# Reshaping a minibinder for a short-chain dehydrogenase

The surface this binder covers spans an N-terminal strand, several helices and neighboring loops of a short-chain dehydrogenase from Burkholderiales. The sequence shown may be just one domain of the enzyme.

Target: MVINVLDQKLYNMNPDYLSYTLSKAALQTATVALAQALAPKVRVVGLAPGLTMQSADQTPESFAAAHTVTPLGRASRPEDVVAAALYLADASGVTGTTLVVDGGQHLVPLPRDVMFLTGA

Starting binder, 93 residues: SELEIEVFRDPADDRTVILVRDRRDGEPTRRIVIEERGVDPDEVVAALRRGRSSELRASIRRRAAELDGDDAELLAAHLDAYPDVQIVLVEDR

Modelled complex:
Amino acid sequence: MVINVLDQKLYNMNPDYLSYTLSKAALQTATVALAQALAPKVRVVGLAPGLTMQSADQTPESFAAAHTVTPLGRASRPEDVVAAALYLADASGVTGTTLVVDGGQHLVPLPRDVMFLTGA
Amino acid sequence: SELEIEVFRDPADDRTVILVRDRRDGEPTRRIVIEERGVDPDEVVAALRRGRSSELRASIRRRAAELDGDDAELLAAHLDAYPDVQIVLVEDR
Repeated sequence: MVINVLDQKLYNMNPDYLSYTLSKAALQTATVALAQALAPKVRVVGLAPGLTMQSADQTPESFAAAHTVTPLGRASRPEDVVAAALYLADASGVTGTTLVVDGGQHLVPLPRDVMFLTGA
Repeated sequence: SELEIEVFRDPADDRTVILVRDRRDGEPTRRIVIEERGVDPDEVVAALRRGRSSELRASIRRRAAELDGDDAELLAAHLDAYPDVQIVLVEDR
């Protein structure tokens, strides 16, 4: 199988990081097309994580604030992404679709990329 | 560039999941690598930290080449188009 790493922002657009966003959108389309072309020998799925690792540009306060904007009340942990990837690896009935692992982040309308939000 | 690498071992299986985040000019990239028997995950991590993703790509291509015919060529073309953002598991039935 193939897992294409996408981004939760494809499900809740904003204008930041346009070039990156267009690249991920192309990969989302390729996921569907390749799943159809390579079936039944190869499954092709998407995995769309949210904010899972503290970047070098984030302070502990900025990263903590990003956690409070998700419906599950926490950022998607790296362990959540790992569990999803292992599930997809074993899920022989799943192809041509995307699993979003972001704590529900994509359900919260934001005017900017979450990286630009400053917390209280 | 800065690579954030986390290694997770599945205690129920001999699989290892390596999460890679590349922070370049505001374009965060994530790569997930699932390694099975015969590959030392510490060597993969060391290669990634040295910026030598070509060895990882070669390993993925060898696994893709075990497919027959047009499927192997199509998958190789996909890996060429998106070198930093996918995982290939060729032992799926």

Every structure and outcome here is a model's prediction, not a laboratory measurement. Each mutant carries one or more swaps in the binder and is compared with the incumbent, the best design so far. The first incumbent is the starting binder, which has no reliable modelled position on the target.

## R21V, R30L, Q86D and V90L

What do these swaps do to the interaction with the target?

They are predicted to tighten it, and the mutant becomes the incumbent. Binder Val21 now rests on target Met53 and Leu30 on target Pro49, nonpolar partners that plausibly suit them better than arginine. Binder Leu90 pairs its backbone with target Met1 and packs against Met1 and Ala89, while Asp86 only grazes target Ile3. No single swap can claim the gain.

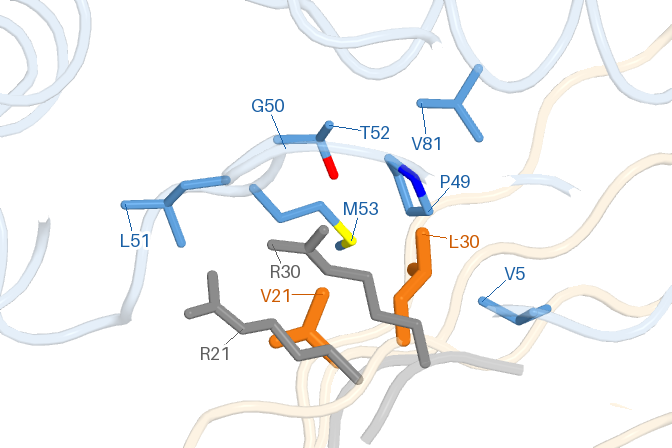
R30L and R21V near target Pro49 and Met53, with old side chains gray, new ones orange and target residues blue. The close-ups each come from a single predicted structure, whose polar contacts are dashed; only those that persist from model to model count as bonds in the text.

## R15E, E27R, L90A and D92S

Is this mutant going to bind the target worse?

Yes, far worse by prediction, with no dependable placement. In the incumbent, binder Arg15 and Asp92 form salt bridges with target Asp90 and Arg43, respectively. Losing both, along with Leu90's bulk, may outweigh any benefit from reversing binder Glu27's charge near target Asp7 and Asp113.

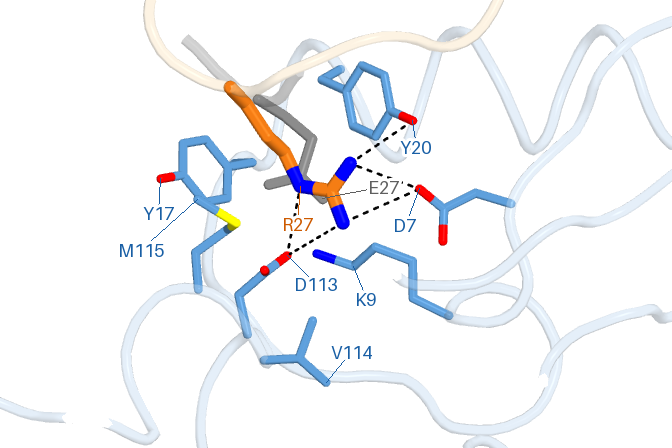
E27R with target Asp7, Tyr17, Tyr20 and Asp113.

## R93Y

Would you expect R93Y to loosen the binder's hold?

Yes, the modelled hold loosens. Arg93, the binder's last residue, forms a salt bridge with target Asp90, whereas tyrosine finds no lasting partner. Binder Arg15 also slips off target Leu86. Positive charge seems useful here, and Arg93 stays.

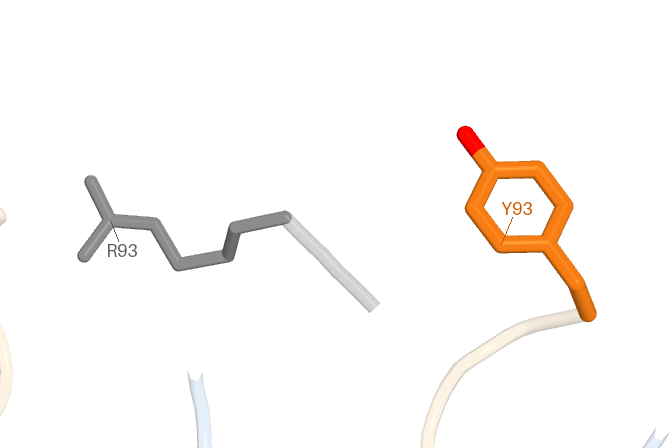
R93Y, with the old binder laid onto the new pose and no target residue near enough to draw.

## L67Y

What does L67Y do to the strength of the complex?

It strengthens the predicted complex and is carried forward. Both side chains pack on target Val42 from a binder loop. Elsewhere, binder Leu75 gains contact with target Leu38, while binder Asp92 loses its bridge to target Arg43. The larger ring may seat the neighboring helix better, though the contacts do not settle this.

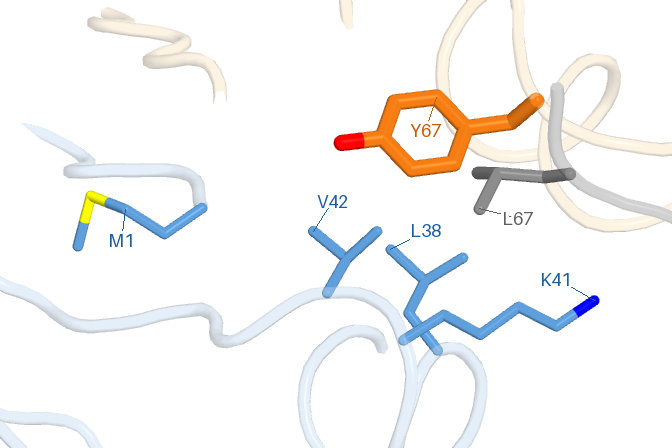
L67Y with target Leu38, Lys41 and Val42.

## D86S

Suppose D86S were present. Would the binder become a poorer one?

No, it is predicted to be about as good, and Asp86 stays. Serine gives up a salt bridge with target Lys24 but packs on target Val5 and keeps the backbone hydrogen bond to it. That bond, which needs no particular side chain, may matter more than the charge.

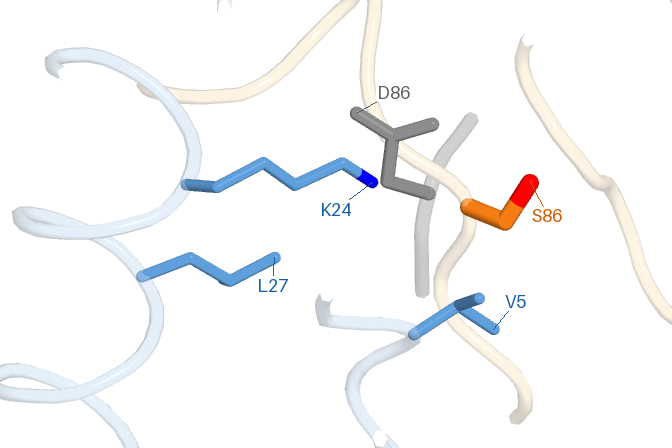
D86S with target Val5, Lys24 and Leu27.

## R23E, E27H, I32Y and Y67L

How do these swaps change the interaction?

They loosen it in the model. Binder Arg23 hydrogen-bonds to target Met53's backbone and leans on Ser55; glutamate does neither. Binder His27 gains a hydrogen bond to target Asp113, and Tyr32 extends from target Val5 to Ile3, Leu47 and Ala85. Those additions do not rescue a mutant that also undoes the helpful L67Y.

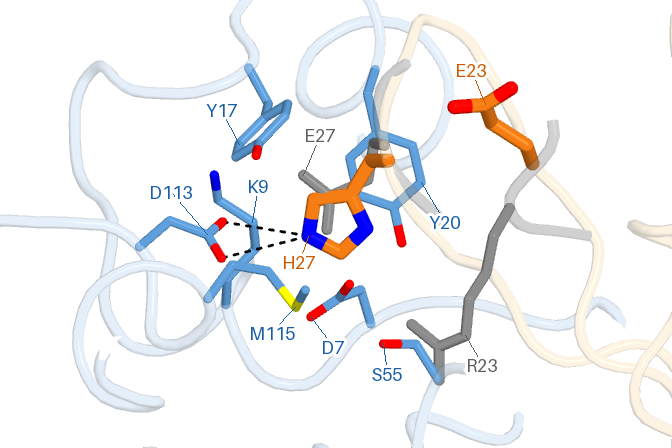
E27H and R23E with target Tyr17, Tyr20, Ser55 and Asp113.

## R15E

Will the R15E mutant bind worse?

Yes, worse by prediction. Binder Arg15 lays its long side chain on target Leu86 and pairs its charged tip with target Asp90. Glutamate hardly reaches Leu86 and brings the same charge as Asp90, which probably explains the loss. Binder Thr29 also comes off target Tyr20.

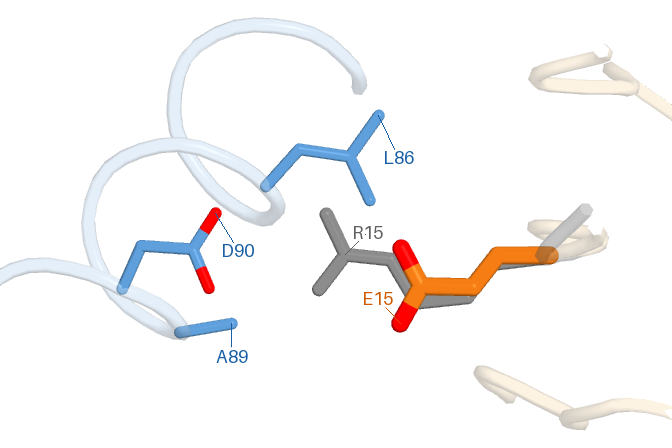
R15E with target Leu86, Ala89 and Asp90.

## L19F, Y67F, Y82K and D92F

Would you expect this set to loosen the hold?

Yes, the expected hold is much weaker, and the binder has no settled position. Binder Leu19 fits against target Pro78 and Val82, where a ring may be too bulky. Binder Tyr82 lies on target Ala26 and Leu27, an unpromising home for lysine's charge. The swaps at 67 and 92 could also contribute.

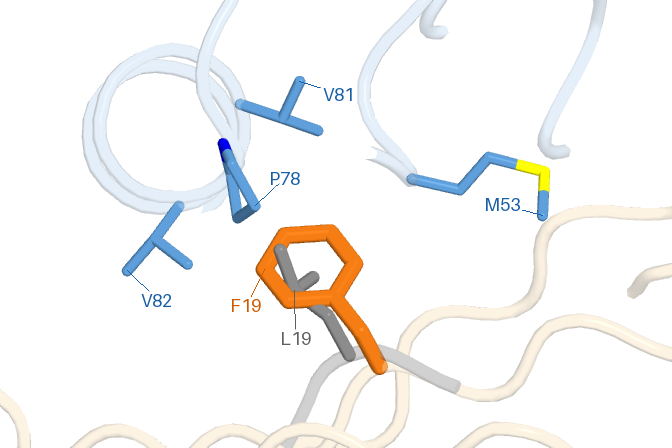
L19F with target Met53, Pro78, Val81 and Val82.

## I34D

What does I34D do to the complex's strength?

It weakens the modelled complex severely, leaving no credible arrangement. Ile34, on the binder's third strand, packs against target Ala85. Aspartate is costly to bury and is a poor strand former, so it may disturb both the interface and the binder's own sheet.

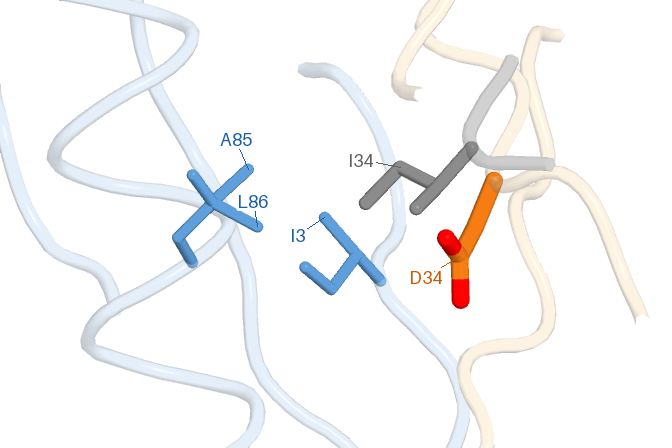
I34D with target Ile3, Ala85 and Leu86.

## E27G, L74V, D86F and L90D

With these swaps present, would the binder be poorer?

Yes, it is predicted to be far poorer, with no reliable placement. The swaps remove the binder side chain lying on target Tyr17 and Tyr20, shorten the one on target Leu38, and drop the bridge to target Lys24. Asp90 in the binder also puts a charge where leucine met target Met1 and Ala89. Their separate costs are unknown.

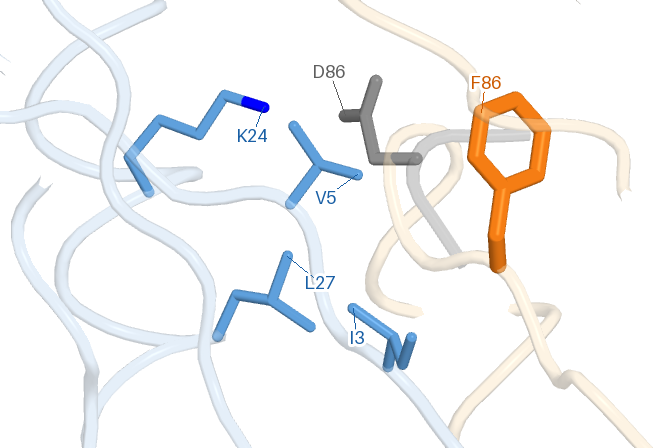
D86F with target Val5, Lys24 and Leu27, the mutant laid onto the earlier design's pose.

## E2T and Y67F

What does this pair do to the interaction?

It loosens the predicted interaction. Binder Phe67 still packs on target Val42, and Thr2 loses only a glancing touch on target Ala56. Binder Glu4 loses its hydrogen bond to Ala56's backbone, while Asp92 regains target Arg43. Tyrosine's hydroxyl might matter, but the pair cannot establish that.

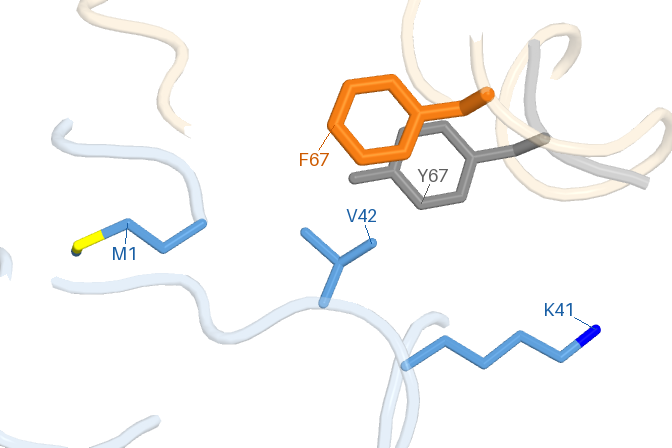
Y67F with target Met1, Lys41 and Val42.

## E4V, F8L, R15K and L19I

Is this mutant going to bind worse?

Yes, the prediction is much worse, and no convincing complex forms. Binder Val4 cannot make glutamate's side-chain hydrogen bond to target Ala56. The other swaps look conservative, but they reshape the binder's cover over target Pro78, Glu79, Val82 and Leu86. Similar chemistry may be insufficient where shape matters.

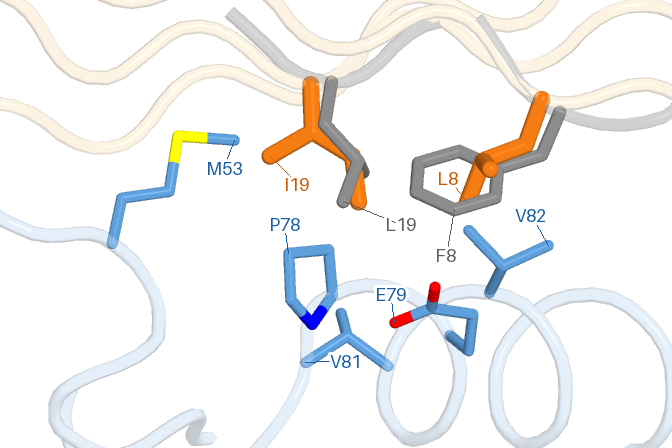
L19I and F8L with target Pro78, Glu79, Val81 and Val82.

## D92E

Would you expect D92E to loosen the hold?

No, the computed hold is about unchanged, and Asp92 stays. Aspartate only brushes target Met1 and Lys41, whereas the longer glutamate packs on Met1 and forms a salt bridge with target Arg43. A charge pair on the binder's tail may add little because water competes for both partners.

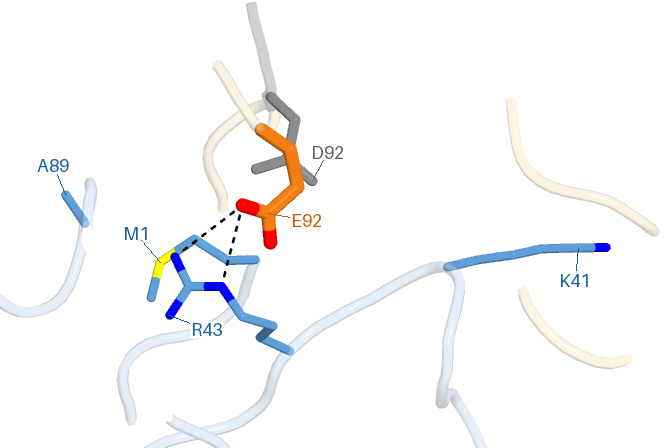
D92E with target Met1, Lys41 and Arg43.

## L75M

How does L75M affect the strength of the complex?

It weakens it in the prediction. On the binder's third helix, methionine keeps leucine's contact with target Leu38 and adds target Val2, which binder Leu89 now also touches. These contacts do not explain the decline. Leucine's branched, less flexible shape may simply fit better.

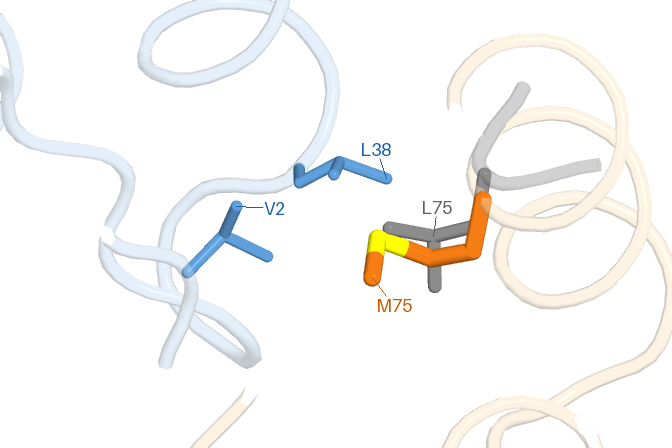
L75M with target Val2 and Leu38.

## F8E, L19F, I34F and D68N

Suppose these swaps were made. Would the binder become poorer?

Yes, far poorer in the model, which cannot place it with confidence. Binder Glu8 replaces a ring lying on target Pro78, Glu79 and Val82 with a charge that could repel Glu79. Phenylalanines at binder positions 19 and 34 may crowd the same helix, and Asn68 forfeits a salt bridge with target Lys41. Any of these could contribute.

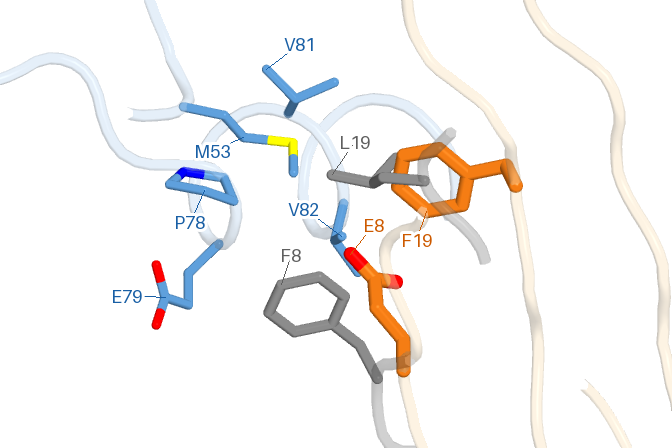
L19F and F8E with target Pro78, Glu79 and Val82, the mutant laid onto the earlier design's pose.

## E27V and Y82F

What do these swaps do to the interaction?

They tighten it by prediction, and both are carried forward. Binder Val27 keeps the packing on target Tyr17 and Tyr20 without putting a negative charge beside target Asp113. Binder Phe82 gives up hydrogen bonds to the backbone of target Ala26 and Leu27, but still packs on both and reaches Ala30. Less repulsion, better nonpolar packing or both may be responsible.

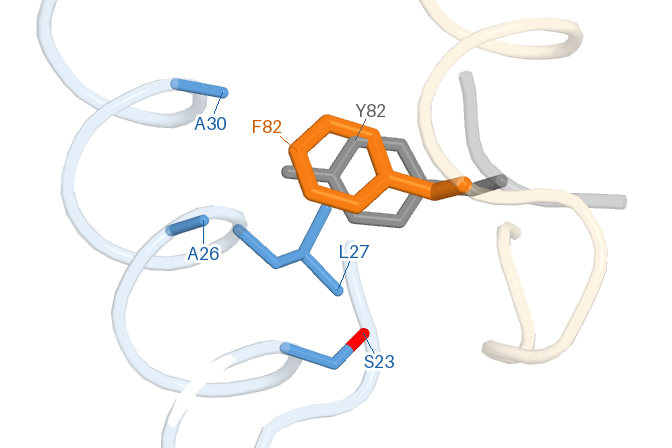
Y82F with target Ser23, Ala26, Leu27 and Ala30.

## T29R and R57Q

Will this mutant bind the target worse?

No, it is predicted to bind better and becomes the incumbent. Binder Thr29 only skims target Tyr20, whereas arginine packs on it, a common pairing of arginine with an aromatic ring. Binder position 57 has no steady target contact in either form. T29R is the likelier cause, although it is not tested alone.

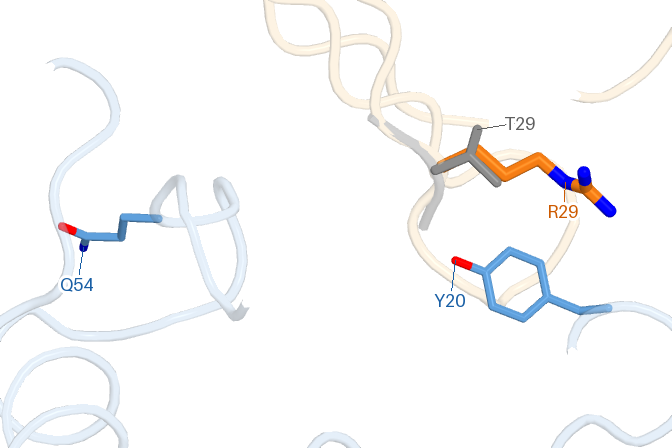
T29R with target Tyr20 and Gln54.

## E2D, D10N, V44I and I87V

Would you expect this set to loosen the hold?

No, the modelled hold tightens, and the swaps are kept. Direct contacts hardly change: binder Asn10 packs on target Leu86 as aspartate did, position 87 still grazes target Val2, Ile3 and Asn4, and positions 2 and 44 have no steady partner. Binder Asp13 no longer sits close to target Asp90, so reduced repulsion is one possible explanation.

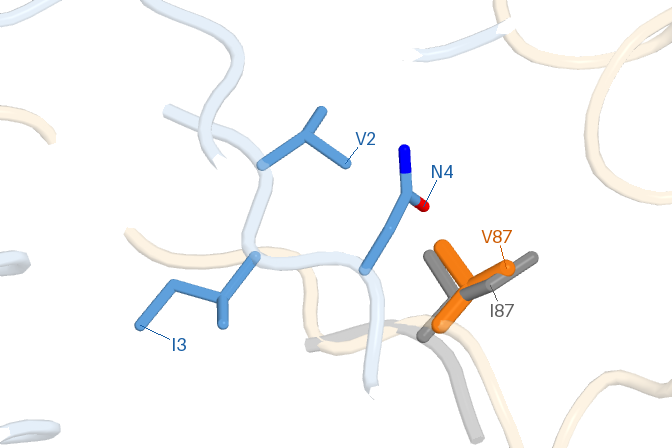
I87V with target Val2, Ile3 and Asn4.

## The resulting design

This last mutant is the best overall, with a confidently modelled interface and far better predicted binding than the start.

Its sequence: SDLEIEVFRNPADDRTVILVVDRRDGVPRLRIVIEERGVDPDEIVAALRRGRSSELQASIRRRAAEYDGDDAELLAAHLDAFPDVDVVLLEDR

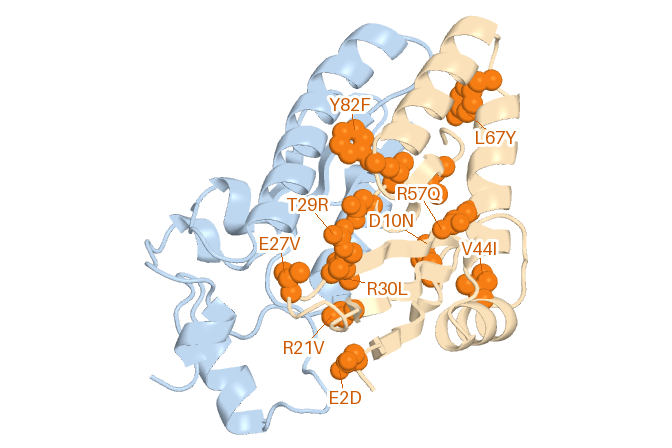
The whole final complex, with the target pale blue, the binder pale orange and side chains that differ from the start as orange spheres.

## What does this target want from a binder?

The predictions favor a strand running along the target's N-terminus, with binder Asp86, Val88 and Leu90 making backbone hydrogen bonds to target Val5, Ile3 and Met1.

Around it, they favor well-fitted nonpolar side chains. Binder Phe8, Val17 and Leu19 cover the target helix from Pro78 to Leu86, while Val21 and Leu30 meet target Met53 and Pro49. On other target helices, binder Leu74 and Leu75 meet Leu38, Phe82 covers Ala26, Leu27 and Ala30, and Val27 and Arg29 lie on Tyr20. Many of these roles rest on grouped swaps or modelled contacts alone.

Single swaps give firmer support to tyrosine over leucine at binder position 67, leucine over methionine at 75, isoleucine over aspartate at 34, and arginines at 15 and 93 facing target Asp90. The salt bridges from binder positions 86 and 92 appear optional.

The predictions argue against negative charge near target Asp90 or Ala85 and, less certainly, against it near Asp113 or reshaping binder positions 8 and 19. Extra contacts alone do not reliably improve predicted binding.